The target is the head-tail adaptor from Actinomycetes.

Target sequence: MGIPAWLLRHEITVEPYEGSGANGPIYGDARTVRCFLDEGRTAVRNSEGREVTAEAVAYCPLDAGIGTEDRVTALGRESRVLTVKRRDGGGLPTPDHLEVALQ

Starting minibinder sequence: HRLSARQKRDLRALIRVILTRFEELAAETDPDEDEMLALLRIFLLIVIFLRSQPNVRVDHDGIIRTLRRRVRQRDVGDVDEVRRQFRAVIDAL

Predicted complex (target, then binder):
Amino acid sequence: MGIPAWLLRHEITVEPYEGSGANGPIYGDARTVRCFLDEGRTAVRNSEGREVTAEAVAYCPLDAGIGTEDRVTALGRESRVLTVKRRDGGGLPTPDHLEVALQ
Amino acid sequence: HRLSARQKRDLRALIRVILTRFEELAAETDPDEDEMLALLRIFLLIVIFLRSQPNVRVDHDGIIRTLRRRVRQRDVGDVDEVRRQFRAVIDAL
């Protein structure tokens, strides 16, 4: 069970990171994702266990397909995905979602 | 627009589920505080949403301020205080 769709009132544009080229990062085609966007500095913990500061967190459907280093435009601001955490209840009724921390 | 009776029922159920899980984690010998904070973030999302709902009367700003501080400082807080905040929102719905 996920976050009820009627709570996801924001929309972000996601350009998937596809590696680096001679002129910097390469991004694939833009797509839109419905989410709840919470702007504000917050501490998140990355995959290496270090705390980093995110400027926003997007709460996305579990199947949103967003990855670290993707380029995200939210409310006219471009940023990069710092961390992605899957919050899967594992059979518990808690809402499944992706927690996407933005630079 | 205003929340429907079904939406209110769904929110109360969601908040209860989150609270139950939060309490279970808090009672463990070595609580997973990262999971506890994630649950508080979902509750924060709900309260921010409810701030736009004129027929839901609760101290939205006070609850939001407390939750943002806990999330920023990675402080899960006191279980009794968390329970009171969850209950206050449930009762307002």

All structures and outcomes described here are computed predictions, and none has been measured.

## Trial 1: R68M

With R68M, in helix 3, the binder is predicted to bind far more weakly than the starting design, which serves as the first reference. Binder R68 forms a salt bridge with target D38, which uncharged methionine cannot make. That loss may be the cause, but the variant cannot be placed reliably on the target.

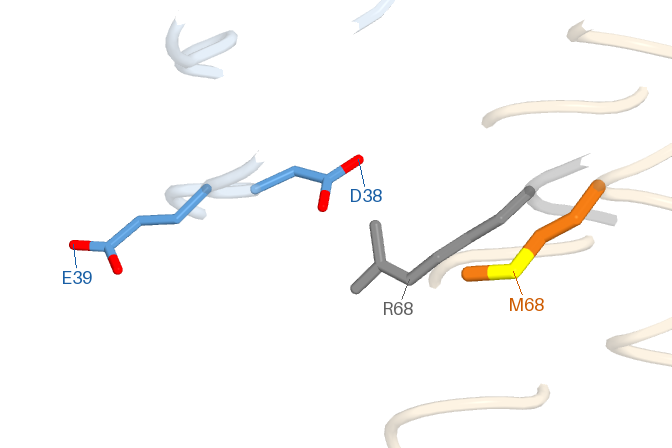
R68M beside target D38 and E39, with the old side chain in gray, the new one in orange and target residues in blue. Throughout, dashed lines are the polar contacts of just the one model drawn; a bond that most other predictions lack is treated as absent in the text.

## Trial 2: R68Y

The R68Y variant is predicted to bind more weakly than the reference. Tyrosine lies against target D38 and G40 and replaces the salt bridge to D38 with a hydrogen bond, while binder R74 loses its salt bridge to target E51. A polar contact with D38 appears to substitute only partly for a positive charge.

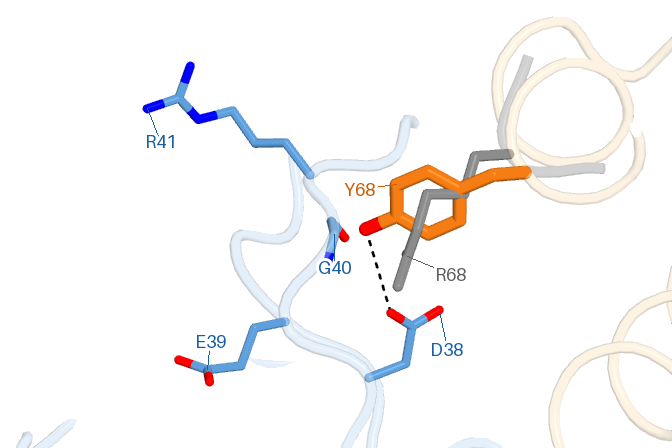
R68Y with target D38, E39, G40 and R41.

## Trial 3: I48L

I48L, in helix 2, gives a design predicted to bind more tightly, and it becomes the reference. Isoleucine touches target F36, whereas leucine reaches both F36 and D38. Moving the branch away from the backbone may improve the fit, and leucine also generally suits a helix better.

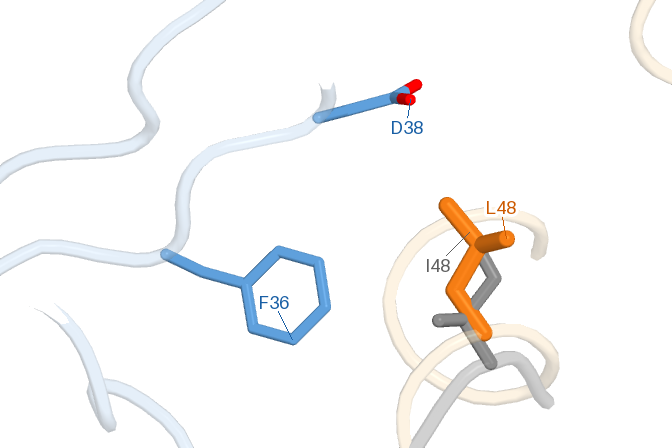
I48L next to target F36 and D38.

## Trial 4: I18V, A38E, L45E

Combining I18V in helix 1 with A38E and L45E in helix 2 yields a variant predicted to bind far more weakly, in a shifted pose. Binder L45 rests on target L7, F36 and Y59, but glutamate there loses L7 and Y59 and approaches the acidic target D38. Binder E38 gains a salt bridge to target R87 and a hydrogen bond to H97, yet sits near the acidic E99. Binder V18 makes fuller contact with target P95. Charge repulsion and lost hydrophobic contact plausibly outweigh the gains, although no mutation is isolated.

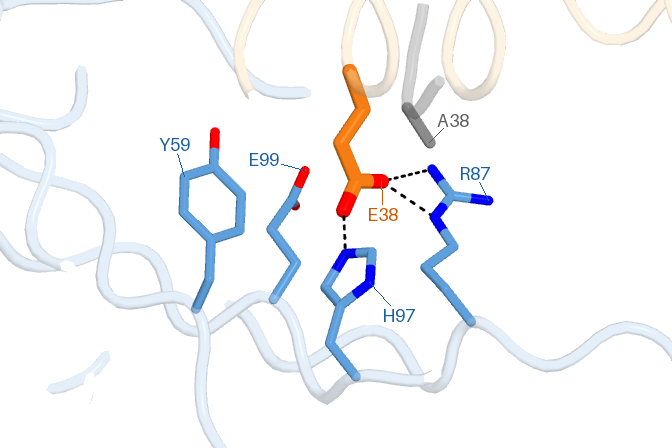
A38E among target Y59, R87, H97 and E99.

## Trial 5: L45A

Carrying L45A alone, the binder is predicted to bind far more weakly. Alanine still touches target F36 and Y59 but falls short of L7. New contacts, from binder I18 to target P95 and from the binder V71 backbone to target T42, do not compensate. In this reference, leucine seems to be needed to fill the hydrophobic patch.

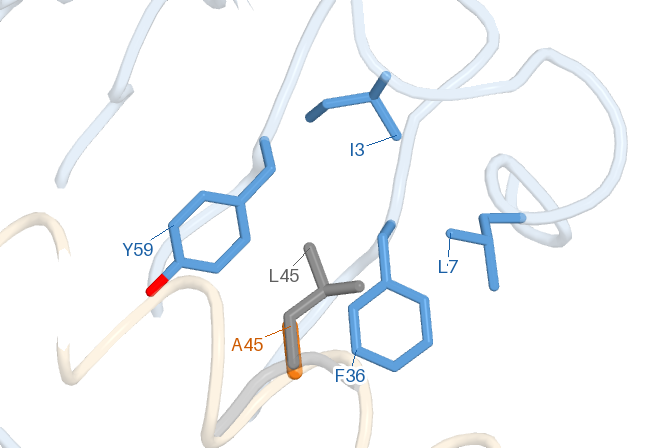
L45A facing target I3, L7, F36 and Y59.

## Trial 6: H1N, L14E, A38L

The variant with H1N, L14E and A38L is predicted to bind far more weakly, and no dependable bound structure emerges. In the reference, binder H1 has no lasting contact, L14 in helix 1 lies on target P4 and P95, and A38 meets target R87. A charge between the nonpolar prolines is a likely cost, though crowding by the larger L38 cannot be excluded.

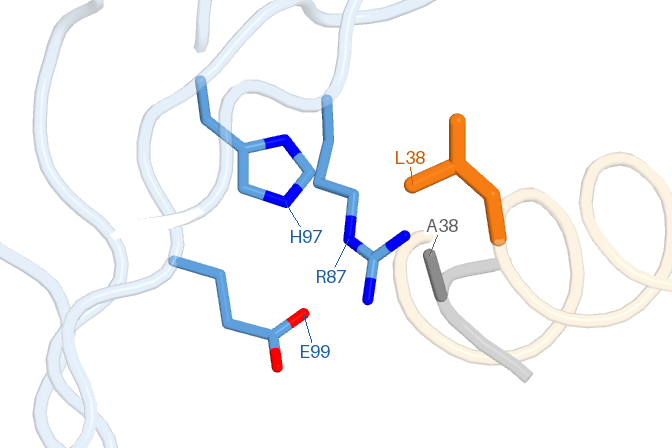
A38L near target R87, H97 and E99.

## Trial 7: L11A, L48P, R72L

With L11A, L48P and R72L, one in each helix, the design is predicted to bind far more weakly. Binder A11 loses target L7 and only grazes W6. Binder P48 gives up target F36 and D38, and L72 loses the arginine's faint contact with target residues 41 to 43. Binder R41 also loses its hydrogen bonds to target T42 and A43. Proline may distort helix 2, but its share of the effect is unresolved.

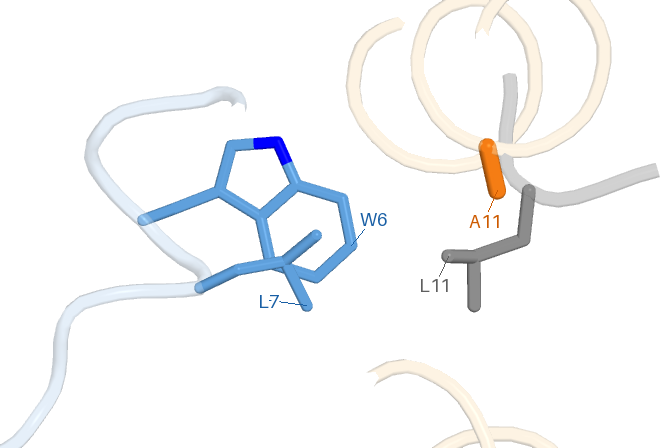
L11A beside target W6 and L7.

## Trial 8: D34Q, A38E, L45V

D34Q, A38E and L45V, all in helix 2, produce a binder predicted to bind far more weakly. The salt bridge to target R87 passes from binder position 34 to 38, and the shorter V45 no longer reaches target L7. Binder R41 loses contact with target T42, A43 and Y59. The relocated salt bridge apparently cannot offset these losses.

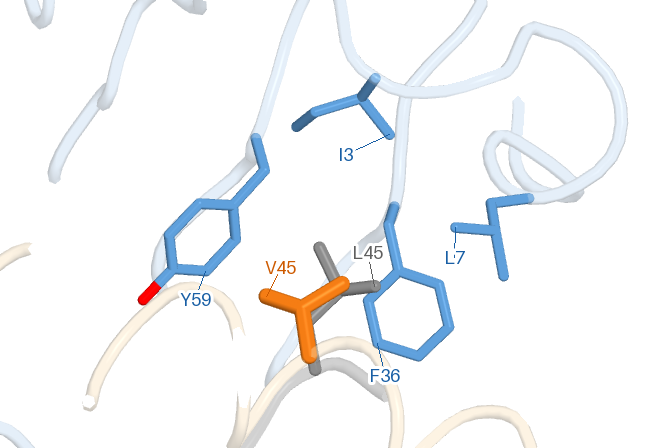
L45V with target I3, L7, F36 and Y59.

## Trial 9: L48R

The single mutant L48R is predicted to bind far more weakly. Arginine keeps the contacts with target F36 and D38 and adds a salt bridge to D38. However, binder R41 loses its hydrogen bonds to target T42 and A43 and comes close to the positive target R87. In this background, those indirect changes may cost more than the new charge pair provides.

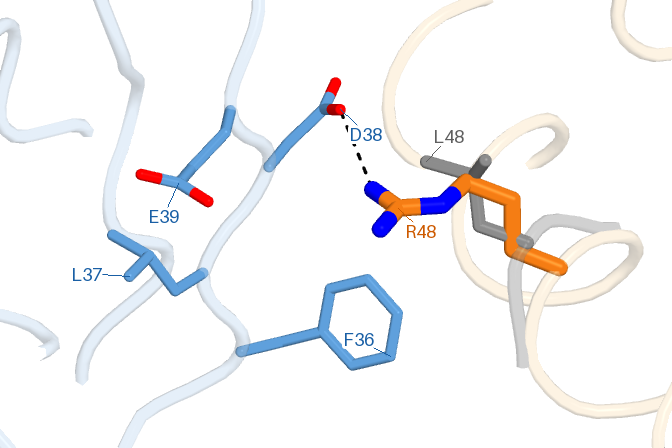
L48R alongside target F36, L37, D38 and E39.

## Trial 10: H1Q, V17A, R74G

When H1Q, V17A and R74G are combined, the binder is predicted to bind more weakly. In helix 1, A17 keeps target P93 but loses T94. Glycine in the loop at binder position 74 removes a salt bridge to target E51, along with a like-charge contact with target R45. Binder position 1 stays off the interface, so the losses at 17 and 74 are the likelier causes.

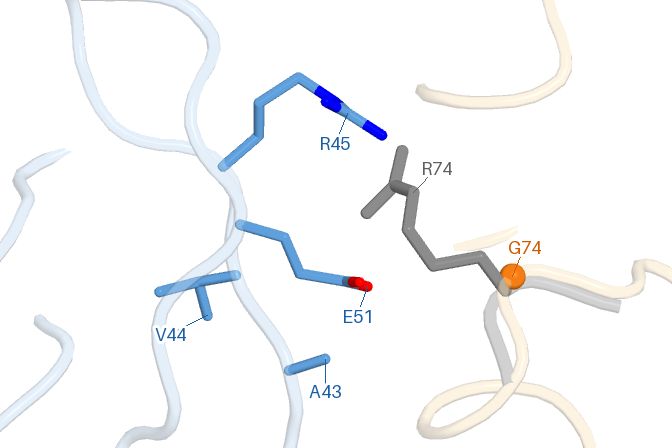
R74G near target A43, V44, R45 and E51.

## Trial 11: H1Q, L19K, R74G

Pairing H1Q and R74G with L19K instead gives a variant predicted to bind far more weakly than the reference. The binder R74 contacts disappear again, and binder R41 loses its hydrogen bonds to target T42 and A43. Neither leucine nor lysine at position 19 of helix 1 engages the target, so the contacts do not clearly explain the size of the drop. Lysine might disturb the binder's own fold.

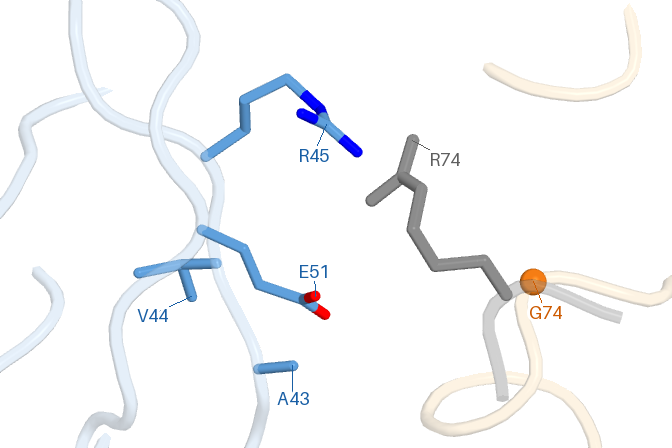
R74G with target residues A43 to R45 and E51.

## Trial 12: L14F, A38S, L48R

The design bearing L14F, A38S and L48R is predicted to bind more tightly, and all three mutations enter the reference. Binder F14 retains target P4 and P95 and extends to G2 and I3. Binder S38 trades alanine's contact with target R87 for a hydrogen bond to E99, and R48 forms a salt bridge with target D38 while leaving F36.

Elsewhere in helix 1, D10 gains target P4 and W6, while L11 loses target L7 and R21 loses target L92 and T94. Since L48R alone is strongly unfavorable, the gain probably comes from F14, S38 or both, or from a setting they create for the arginine.

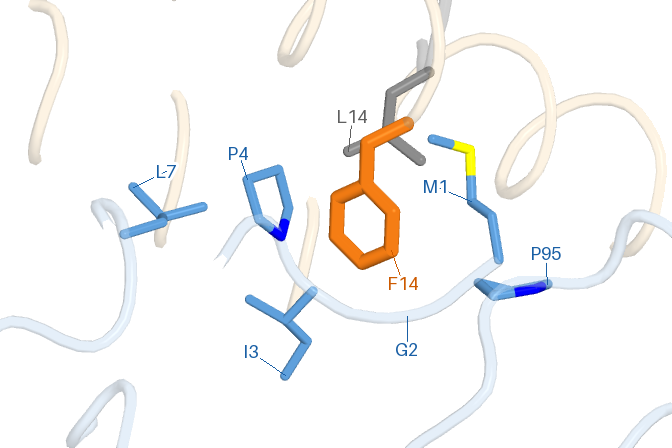
L14F among target M1, G2, I3, P4, L7 and P95.

## Trial 13: L11A

After L11A, the binder is predicted to bind about as tightly as before, and the reference keeps leucine. Both side chains touch target W6, suggesting that bulk matters little here. Binder I46 picks up target L7, and binder D34 switches its salt bridging from target K85 and R87 to R45.

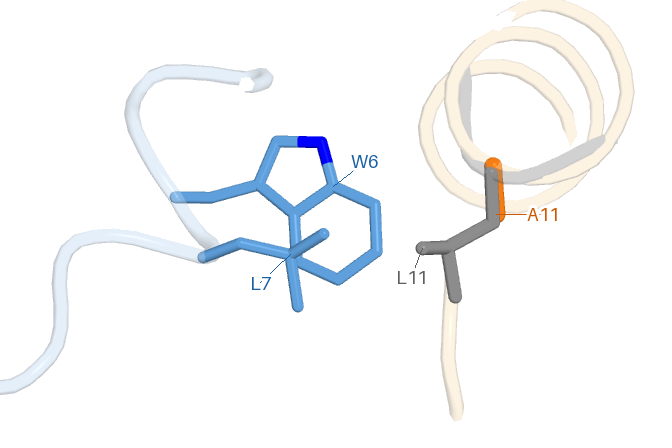
L11A next to target W6 and L7.

## Trial 14: L11V, D34Q, L45F

L11V, D34Q and L45F together give a design predicted to bind far more weakly. Binder V11 still meets target W6. Binder Q34 exchanges salt bridges with target K85 and R87 for hydrogen bonds to E99 and the R45 backbone. Binder F45 keeps target F36 and gains H10 but leaves L37, D38 and Y59, and the salt bridge from binder R48 to target D38 breaks. The lost charge and an oversized ring could both contribute.

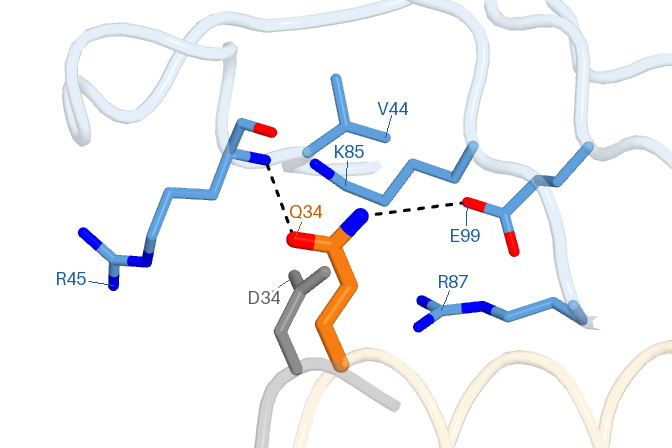
D34Q amid target V44, R45, K85, R87 and E99.

## Trial 15: E35K, I42M, F49L

With E35K, I42M and F49L in helix 2, the binder is predicted to bind far more weakly. Reversing the charge at binder position 35 removes a salt bridge to target R87. Binder L49 retains target R9 but loses the ring's contacts with W6 and L7, while M42 keeps target Y59 and H97 and adds I3. The losses at 35 and 49 are plausible causes, though neither is tested alone.

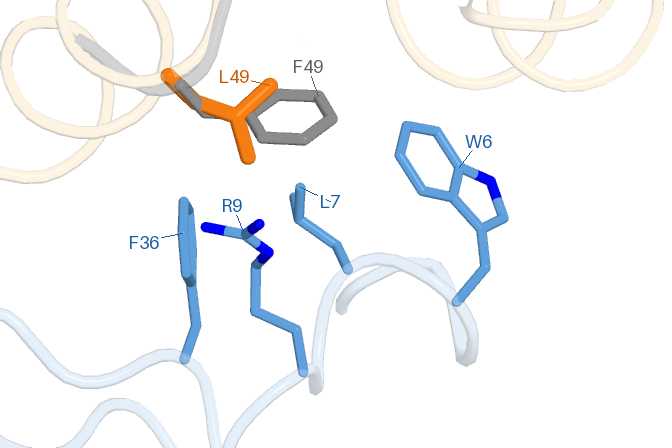
F49L facing target W6, L7, R9 and F36.

## Trial 16: I18L

I18L, in helix 1, leaves predicted binding essentially unchanged and is not carried forward. Either isomer rests on target P95, which appears to accept both shapes. As in trial 13, binder D34 moves from target K85 and R87 to R45 without evident cost.

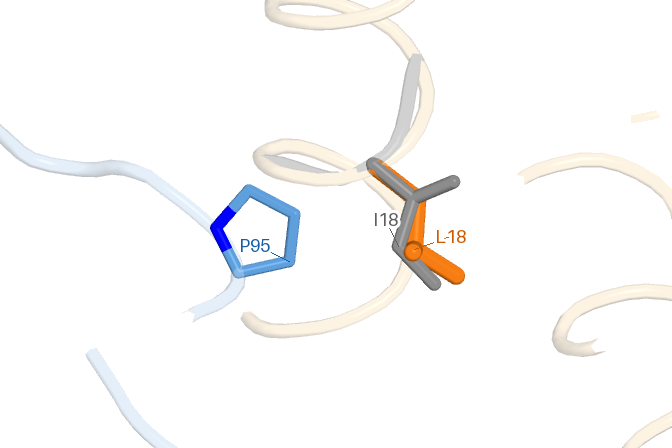
I18L beside target P95.

## Trial 17: V17L, L45A, S52E

The combination of V17L, L45A and S52E is predicted to bind more tightly and becomes the reference. Binder L17 touches target M1, P93, T94 and P95, as valine does. Binder A45 keeps target F36, D38 and Y59 but loses L37, and position 52 in helix 2 has no stable contact before or after. Binder D34 and S38 gain contacts with target R87, whereas E35 loses its salt bridge to it. Binder R41 regains a hydrogen bond to the target A43 backbone.

These contacts do not single out a cause, although L17 may fill its site better. Unlike in trial 5, binder L45 already lacks contact with target L7 before the mutation, which may make alanine less costly.

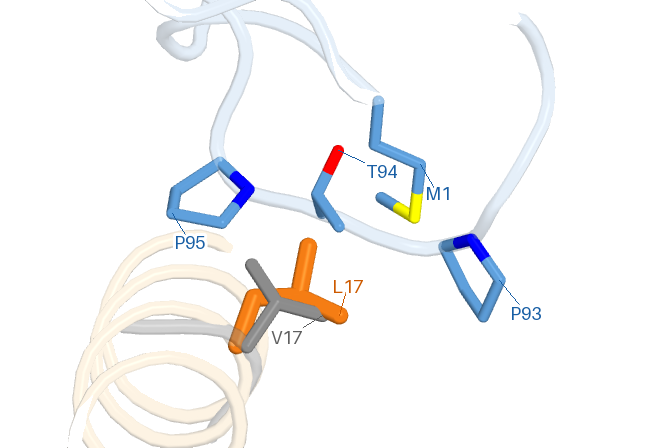
V17L against target M1, P93, T94 and P95.

## The resulting design

The best design overall comes from trial 17 and is predicted to bind far more tightly than the start, with a confidently modelled interface. It carries L14F, V17L, A38S, L45A, I48R and S52E.

Final sequence: HRLSARQKRDLRAFIRLILTRFEELAAETDPDEDEMLSLLRIFLAIVRFLREQPNVRVDHDGIIRTLRRRVRQRDVGDVDEVRRQFRAVIDAL

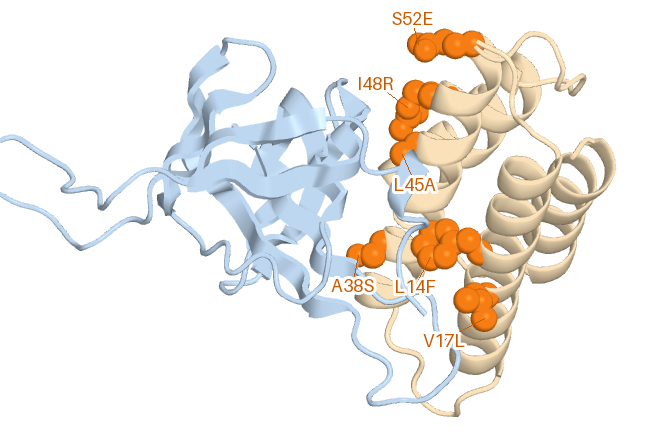
The whole final complex, with the target in pale blue, the binder in pale orange and side chains that differ from the start as orange spheres.

## What the target favors

The predictions favor a hydrophobic face on helix 1 that covers the target's N-terminus and its loop from P93 to P95. The best combination has an aromatic ring at binder position 14, leucine at 17 and either isoleucine or leucine at 18, while position 11 tolerates alanine. On helix 2, it places nonpolar I42 against target I3, Y59 and H97, and aromatic F49 against target W6, L7, R9 and F36.

Around this core, the predictions favor complementary polar groups: acids at binder positions 34 and 35 near target K85 and R87, serine at 38 and arginine at 41 toward target E99, and arginine at 68, which pairs with target D38 in the starting design. Binder positions 45 and 48 depend on context. Leucine is preferred at both in single mutations, and A45 and R48 succeed only alongside other changes.

The predictions argue against replacing binder R68 with methionine or tyrosine. On the less direct evidence of combined mutations, they also disfavor glutamate at binder positions 14, 38 or 45, valine or phenylalanine at 45, proline at 48, lysine at 19 or 35, and removal of D34, F49 or R74.